# Recognition of a DUF2200 Family Protein by a Nanobody

The target is a bacterial protein of the DUF2200 family, and the binder is a nanobody, a single antibody domain with three binding loops, CDR1 to CDR3. All structures and binding outcomes described here are computed rather than measured.

Target sequence: MDRNGRIYDTAFADVYPLYVAKAERKGHTRAEVDTVITWLTGYDDARLADHLAARTSFRDFFAAAELNPRASLVTGVICGVRIEELDDELMQQIRRLDKLVDEVARGRAMSKVLREG

Starting nanobody: QGQLVESGGGLVQPGGSLRLSCADAGSTFSNYVLAWYRQAPGKERELVARIIEEDREYYADFVKGRFTISRDNAKSTLYLQMNSLKPEDTAMYYCARLNLDDSGLGLYWGQGTRVTVSA

Predicted starting complex, target first:
Amino acid sequence: MDRNGRIYDTAFADVYPLYVAKAERKGHTRAEVDTVITWLTGYDDARLADHLAARTSFRDFFAAAELNPRASLVTGVICGVRIEELDDELMQQIRRLDKLVDEVARGRAMSKVLREG
Amino acid sequence: QGQLVESGGGLVQPGGSLRLSCADAGSTFSNYVLAWYRQAPGKERELVARIIEEDREYYADFVKGRFTISRDNAKSTLYLQMNSLKPEDTAMYYCARLNLDDSGLGLYWGQGTRVTVSA
């Protein structure tokens, strides 16, 4: 019966390799995945590496983040839900990351992925 | 979706061993993490060990070399070999799978198997 809600307590370090593999299977790079992560969270590469080494949970990973002012422009459907309609802020940010990585894997130009106008 | 089904729990004396199994039927995902978690009464669920498809293992600090996670791909079965068991290892043990597909990230749990370590 306990089939949801546990993603928040999952270490980001256990998910990160899955994001990288998704992108690499489509001919894209770890550097591109790191770009969208750091864009979304406001972390630099060193801080990201620290979170990976510390096995920071998703909850704490996003709690410490200084989200990009343009994060709210990351909208649309991912995982069967519309991101802008999610009530739970933490789940919304996780789905925004899912969406950004999906866009990298689909080969969208990085300027578009980062909502740079 | 396949269902995760744990087995192998039971009552054992301190210092004893158990091998937990998790049948991961029906999974066709190639991009996933498998893990064992545990939850003692009144405590938060905590990671015991996980294995990434590339056979990269991670163990929680409290394991201290006593447990070994492994996967038999031919049988689609995840194992946790638990040696030198202590009373503080008493808990419900859960198998988990974390997948990433075109739809995004998903987390799936089994029903758990109980391990009791007491004199």

Residues are numbered sequentially along each chain, not by an antibody convention.

The site is mostly helical. One stretch of the target presents Asp14, the nonpolar Val15, Pro17, Leu18, Tyr19 and Ala21, and then the basic Lys22 and Arg25. Loops contribute Arg55 and Cys79.

In the starting model, binder Val33, Leu98 and Leu100 gather around target Leu18, while binder Leu105 rests against target Ile7, Val15 and Phe58. Each trial mutates the reference, meaning the best design so far, and is judged against it.

## CDR1 and the helix bearing Leu18

The first trial combines N31L/D55G/S103D. Binder Asn31 lies against target Leu18 and hydrogen-bonds to its backbone, binder Asp55 has no lasting partner, and binder Ser103 shares a backbone hydrogen bond with target Cys79. The predicted verdict is reduced binding. Leu31 now meets target Ala21, Lys22 and Arg25, Gly55 stays out of contact, and Asp103 keeps the backbone bond. The loss cannot be assigned to any one mutation.

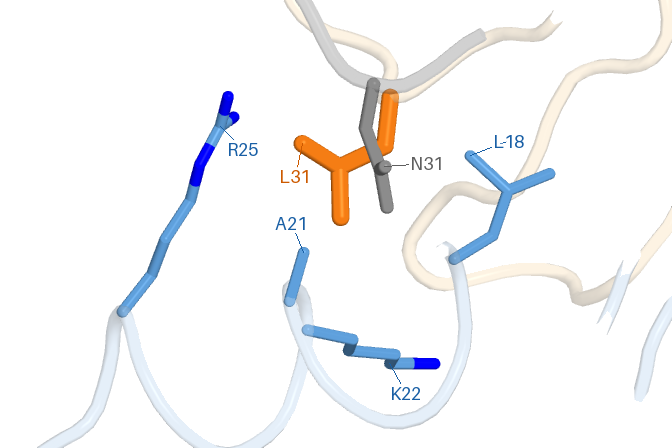
N31L beside target Leu18, Ala21, Lys22 and Arg25, with the old side chain gray, the new one orange and target residues blue. Throughout, dashed lines are the polar contacts of just the one model drawn; the text goes by what most predictions agree on, which may be fewer bonds.

The next trial takes N31L alone, again replacing the amide that bonds to target Leu18. For this variant, we would expect stronger binding than the reference's, and it becomes the new reference. Leu31 settles against target Ala21, suggesting that nonpolar contact on this helix is worth more than an exposed hydrogen bond, for which water competes. The preceding loss therefore points to D55G, S103D or both.

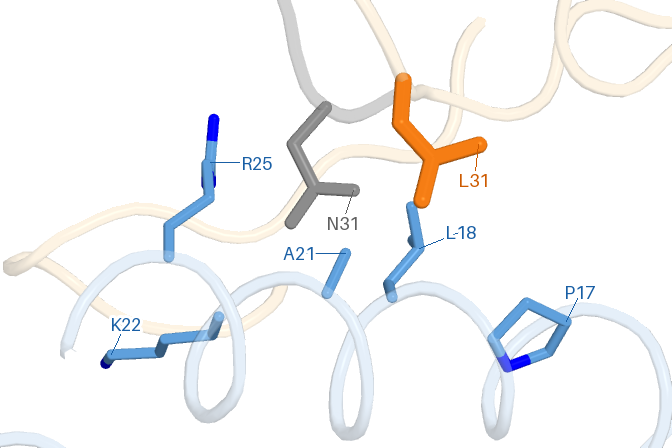
N31L with target Pro17, Leu18, Ala21, Lys22 and Arg25.

S30I alters the neighboring serine, which has no persistent contact with the target. With this mutation, the modelled association seems to deteriorate. Ile30 does reach target Arg25, so the contacts leave the loss unexplained: an added contact is not necessarily a gain.

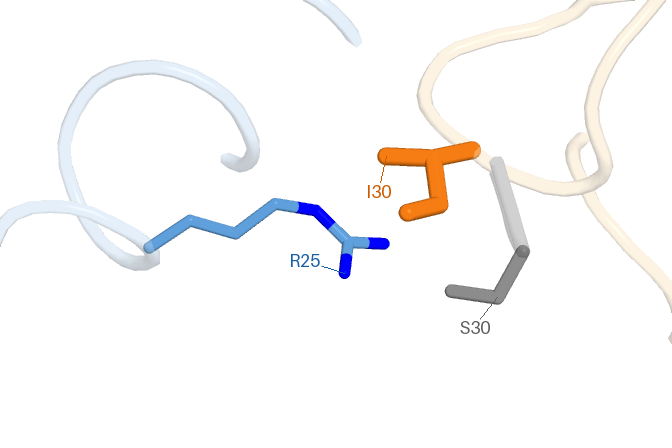
S30I beside target Arg25.

## CDR3 and the Cys79 loop

D101Y/S103V/L105Y changes binder residues whose backbones hydrogen-bond to target Lys22, Cys79 and Arg95, respectively. The Leu105 side chain also lies against target Ile7, Val15 and Phe58. The predicted affinity declines sharply. The variant cannot be placed reliably on the target. Tyrosine may be too large and polar for the patch that holds Leu105, but the other mutations could equally be responsible.

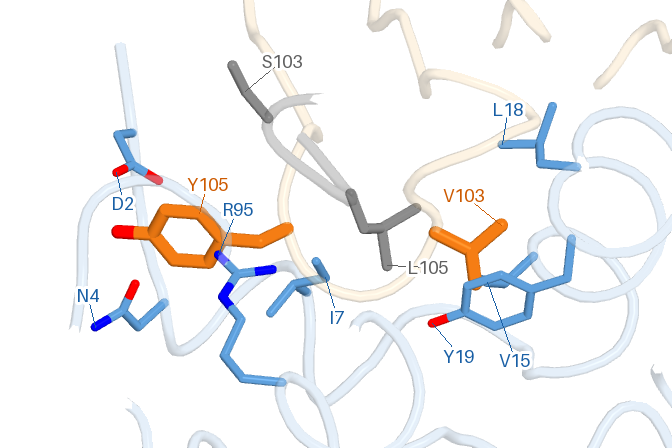
L105Y and S103V laid onto the earlier design's pose, with target residues including Ile7, Val15 and Arg95.

L31F/Y32L/N99Y/S103T spans CDR1 and CDR3. Binder Leu31 touches target Ala21, binder Tyr32 and Asn99 graze target Leu18, and binder Ser103 holds the backbone of target Cys79. Set against the reference, the variant is predicted to bind far more weakly. Phe31 leans on target Arg25 instead, Leu32 remains marginal, Tyr99 finds no stable partner, and Thr103 keeps the bond while adding packing against Cys79. The unmutated binder Leu98 loses target Leu18, which suggests a disturbed nonpolar center.

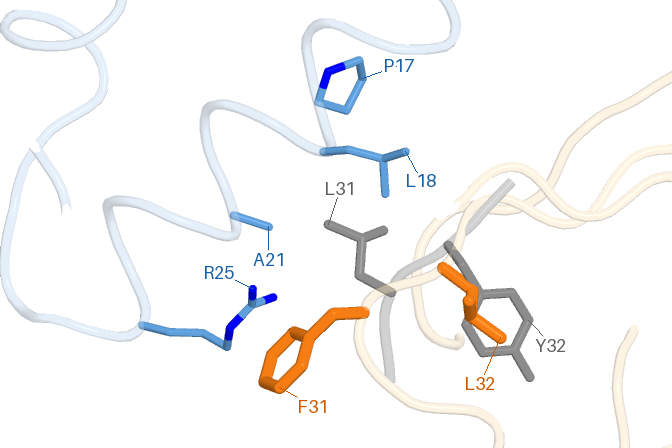
L31F and Y32L with target Pro17, Leu18, Ala21 and Arg25.

G106R puts a long, charged side chain on a binder glycine that has no regular target contact. The computed verdict on G106R is reduced binding. The arginine only brushes target Cys79, and binder Leu98 again parts from target Leu18. In this setting, a faint peripheral contact seems to come at the price of a central one.

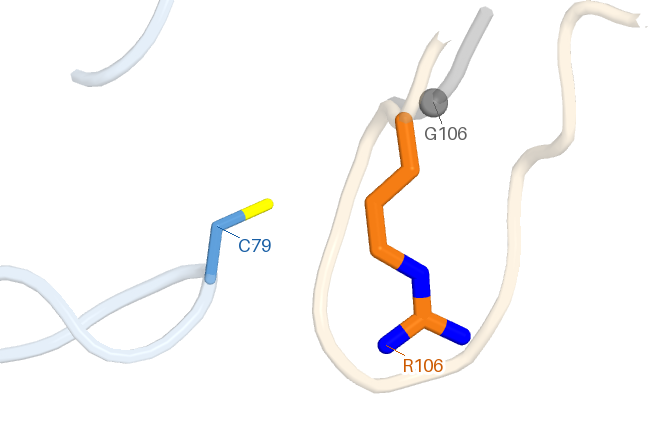
G106R beside target Cys79.

S103D now appears alone, at the serine whose backbone pairs with target Cys79. We would expect binding to be weaker than the reference's. Asp103 makes the same bond, which needs no particular side chain, so the contacts offer no explanation. The result does fit a part for S103D in the first trial's loss.

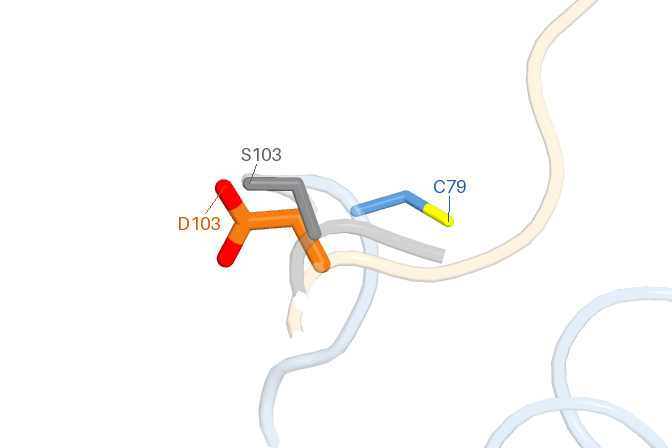
S103D beside target Cys79.

## CDR2 and its neighboring loops

Y58R replaces the binder tyrosine that rests against target Arg55. With Y58R, the modelled association seems to deteriorate severely. Arg58 still lies along Arg55, but now brings like charges together. An aromatic ring is a natural partner for arginine, whereas another cation probably repels it, especially with binder Arg50 already close by.

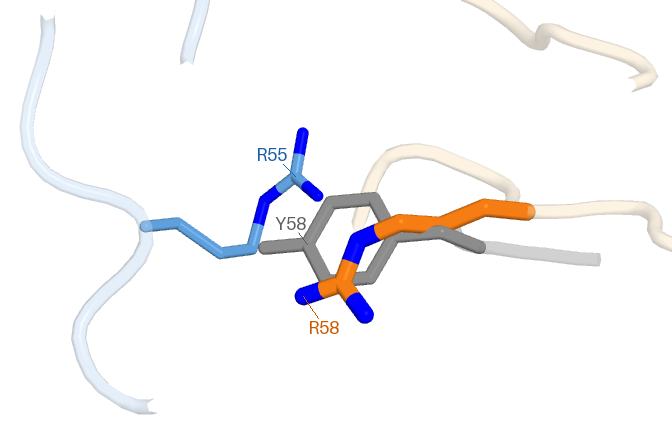
Y58R beside target Arg55.

S30I/I52F/S103D/G106R involves all three loops. Binder Ile52 touches target Pro17 and binder Ser103 bonds to target Cys79, while Ser30 and Gly106 have no settled partners. The predicted affinity improves, and all four mutations enter the reference.

Phe52 lies against target Asp14. Asp103 keeps its original bond, and both it and binder Arg106 now pack against target Cys79 and form new hydrogen bonds to its backbone. Ile30 makes no steady contact. Elsewhere, binder Tyr58 gains a hydrogen bond to target Arg55, and binder Leu98 loses target Val15. Three of these mutations are unfavorable singly, so Asp103 and Arg106 may support each other, or Phe52 may outweigh their costs. The trial cannot separate these readings.

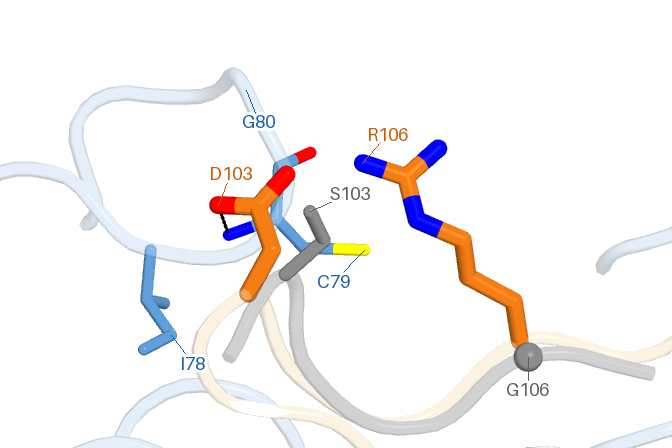
S103D and G106R with target Ile78, Cys79 and Gly80.

## The helix face and its charged borders

L31V shortens a binder leucine that now spans target Ala21, Lys22 and Arg25. Compared with the reference, the variant is predicted to bind much more weakly. Val31 touches target Leu18, Ala21 and Arg25 but misses Lys22. New contacts from binder Phe52 to target Pro17 and from binder Leu98 to target Val15 do not compensate. Leucine's reach and shape appear to matter beyond its nonpolar character.

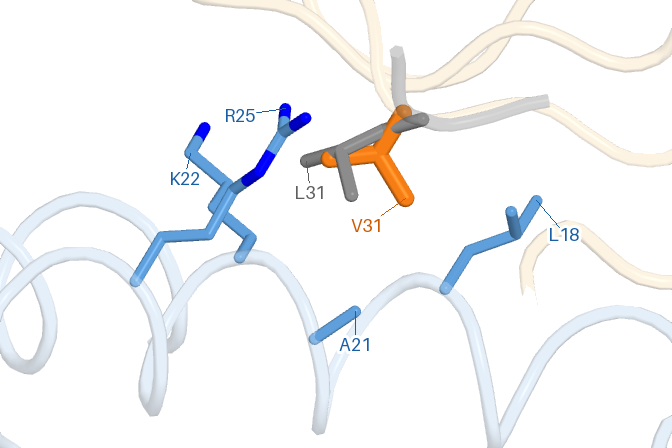
L31V with target Leu18, Ala21, Lys22 and Arg25.

D102W removes a binder aspartate that sits near a like charge, the target's own Asp102. The predicted verdict is greatly reduced binding. No dependable bound arrangement emerges, so there are no new contacts to interpret. Relieving repulsion would ordinarily help, but the bulky indole may not fit, or the aspartate may help shape CDR3.

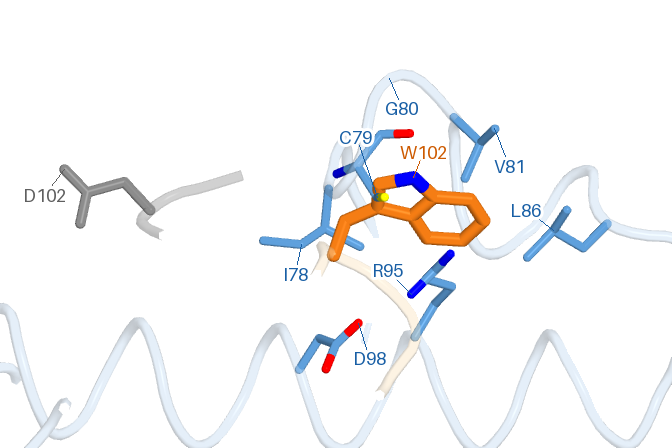
D102W laid onto the earlier design's pose, with target residues including Ile78, Cys79, Arg95 and Asp98.

L31F/R50K/Y58S alters the leucine on target Ala21, Lys22 and Arg25, the arginine salt-bridged to target Asp14, and the tyrosine that packs and bonds with target Arg55. We would expect binding far weaker than the reference's. Phe31 and Lys50 retain their predecessors' partners, whereas Ser58 leaves the target. Binder Phe52 also shifts from target Asp14 to Pro17 and Leu18, and binder Leu98 picks up Asp14. Loss of the ring at position 58 is a plausible cause, consistent with Y58R, though not isolated here.

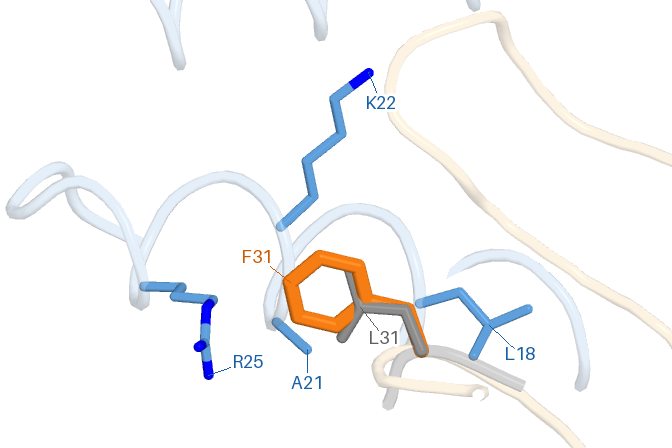
L31F with target Leu18, Ala21, Lys22 and Arg25.

## The rim of the interface

In F29S/R56N/R106P, binder Phe29 starts without a lasting contact, binder Arg56 skims target Pro17, and binder Arg106 packs and bonds with target Cys79. With these mutations, the computed association seems to deteriorate greatly. The variant's position on the target is uncertain. Proline restricts the backbone and cannot donate a hydrogen bond, which makes R106P a reasonable suspect, but an unproven one.

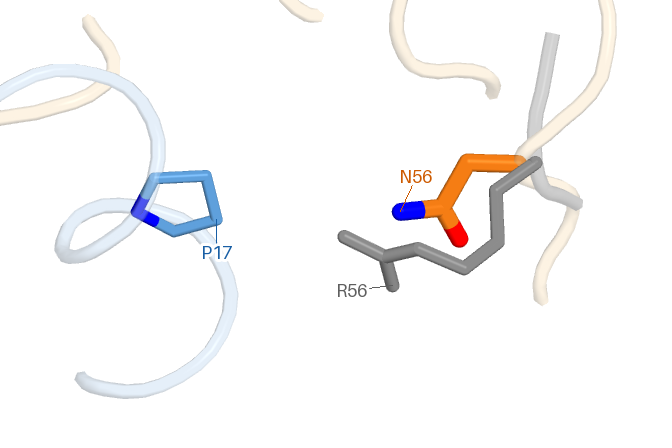
R56N laid onto the earlier design's pose, beside target Pro17.

F29S alone changes only the phenylalanine that has no firm contact with the target. The predicted affinity improves, and Ser29 is carried forward. The serine has no target partner either, but binder Leu98 regains target Val15. The benefit is presumably indirect, perhaps through the way the loops settle, and the preceding loss points toward R56N or R106P.

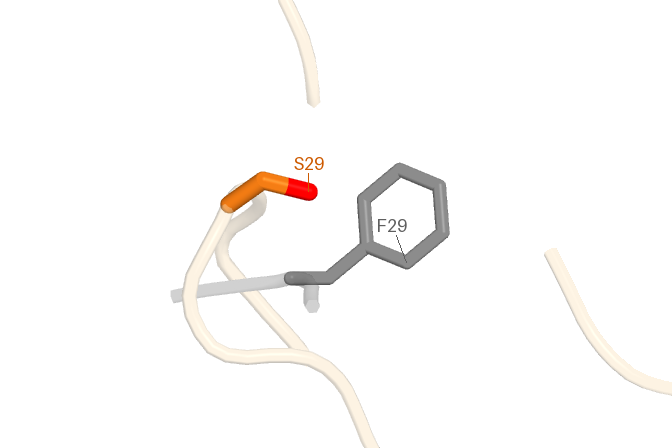
F29S, with no target residue close enough to be drawn.

Y32P/R56Q/D102Y/R106K follows. Binder Tyr32 and Arg56 lightly touch target Leu18 and Pro17, respectively, binder Asp102 faces target Asp102, and binder Arg106 holds target Cys79. Against the reference, this variant is predicted to bind far more weakly. Pro32 and Gln56 remain marginal, Tyr102 only grazes its surroundings, and Lys106 lets go of Cys79. Binder Leu31 also loses target Ala21, Lys22 and Arg25, possibly because the adjacent proline reshapes CDR1. Damage in either loop could account for the result.

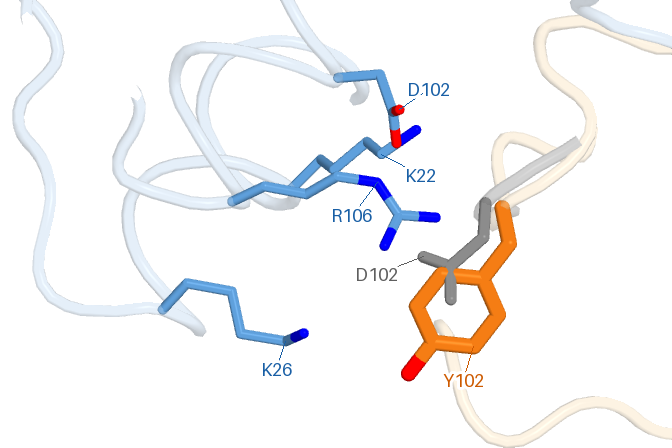
Binder D102Y with target Lys22, Lys26, Asp102 and Arg106.

E53Y/R56G/N99D changes residues with little direct role: binder Glu53 and Asn99 have no consistent contacts, and binder Arg56 just reaches target Pro17. The computed verdict is improved binding, and the variant becomes the reference. Tyr53 joins the packing around target Leu18, while Gly56 and Asp99 make no stable contact. An aromatic ring on this nonpolar surface is the most visible explanation, although the other mutations may contribute through loop shape or charge.

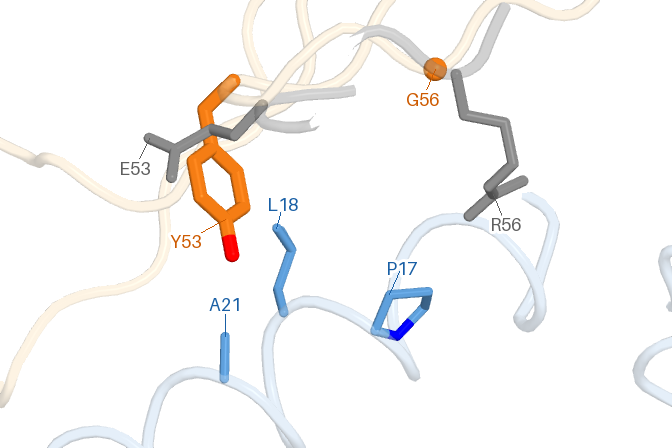
E53Y and R56G with target Pro17, Leu18 and Ala21.

## Target Arg55 and Arg25

Y58R recurs in this new background, where binder Tyr58 still lies against target Arg55. We would expect weaker binding than the reference's. Arg58 again sets a positive charge beside Arg55, and binder Arg50 loses its packing against target Asp14. A loss in both backgrounds strengthens the inference that this spot disfavors a cation.

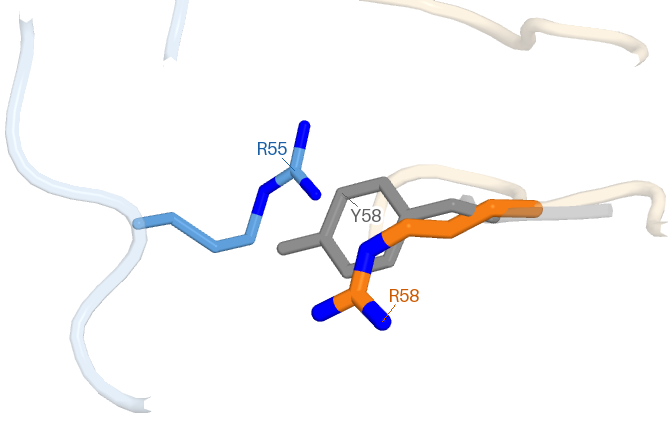
Y58R next to target Arg55.

I30D places a carboxylate where binder Ile30 has come to rest against target Arg25. With I30D, the modelled association seems to hold, and the reference keeps its isoleucine. Asp30 forms a salt bridge with Arg25. An exposed ion pair must pay for displacing water, which may leave it worth about as much as the packing it replaces.

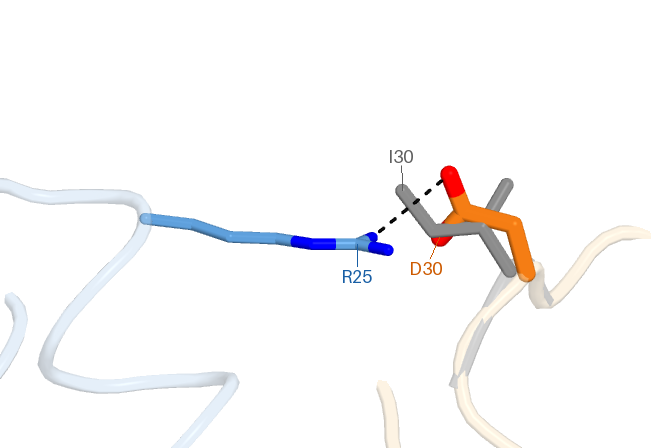
I30D beside target Arg25.

## The interface as a whole

The best design carries F29S/S30I/N31L/I52F/E53Y/R56G/N99D/S103D/G106R. It is predicted to bind far better than the starting nanobody, and its interface is modelled with confidence.

Final nanobody: QGQLVESGGGLVQPGGSLRLSCADAGSTSILYVLAWYRQAPGKERELVARIFYEDGEYYADFVKGRFTISRDNAKSTLYLQMNSLKPEDTAMYYCARLDLDDDGLRLYWGQGTRVTVSA

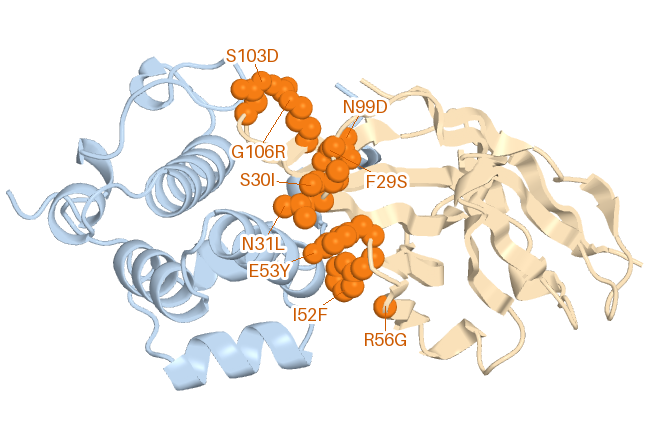
The whole final complex, with the target pale blue, the binder pale orange and side chains that differ from the start as orange spheres.

The predictions favor a nonpolar center, with binder Val33, Tyr53, Leu98 and Leu100 around target Leu18. Beside it, binder Phe52 covers target Asp14 and Pro17, binder Arg50 forms a salt bridge with Asp14, and binder Leu105 and Leu107 cover the patch around target Ile7. Single mutations give the clearest preferences: leucine at binder position 31, long enough to lie across target Ala21, Lys22 and Arg25, and tyrosine at position 58, against target Arg55.

At target Cys79, the predictions favor keeping the backbone pairing, and they accept binder Asp103 and Arg106 as part of a combination although neither helps singly. They prefer serine to phenylalanine at binder position 29, while position 30 can meet target Arg25 with either isoleucine or aspartate.

They disfavor a positive charge at binder position 58, the shorter valine at 31 and tryptophan at 102. Prolines at 32 or 106 and tyrosines at 101, 102 or 105 also warrant caution, though these appear only alongside other mutations.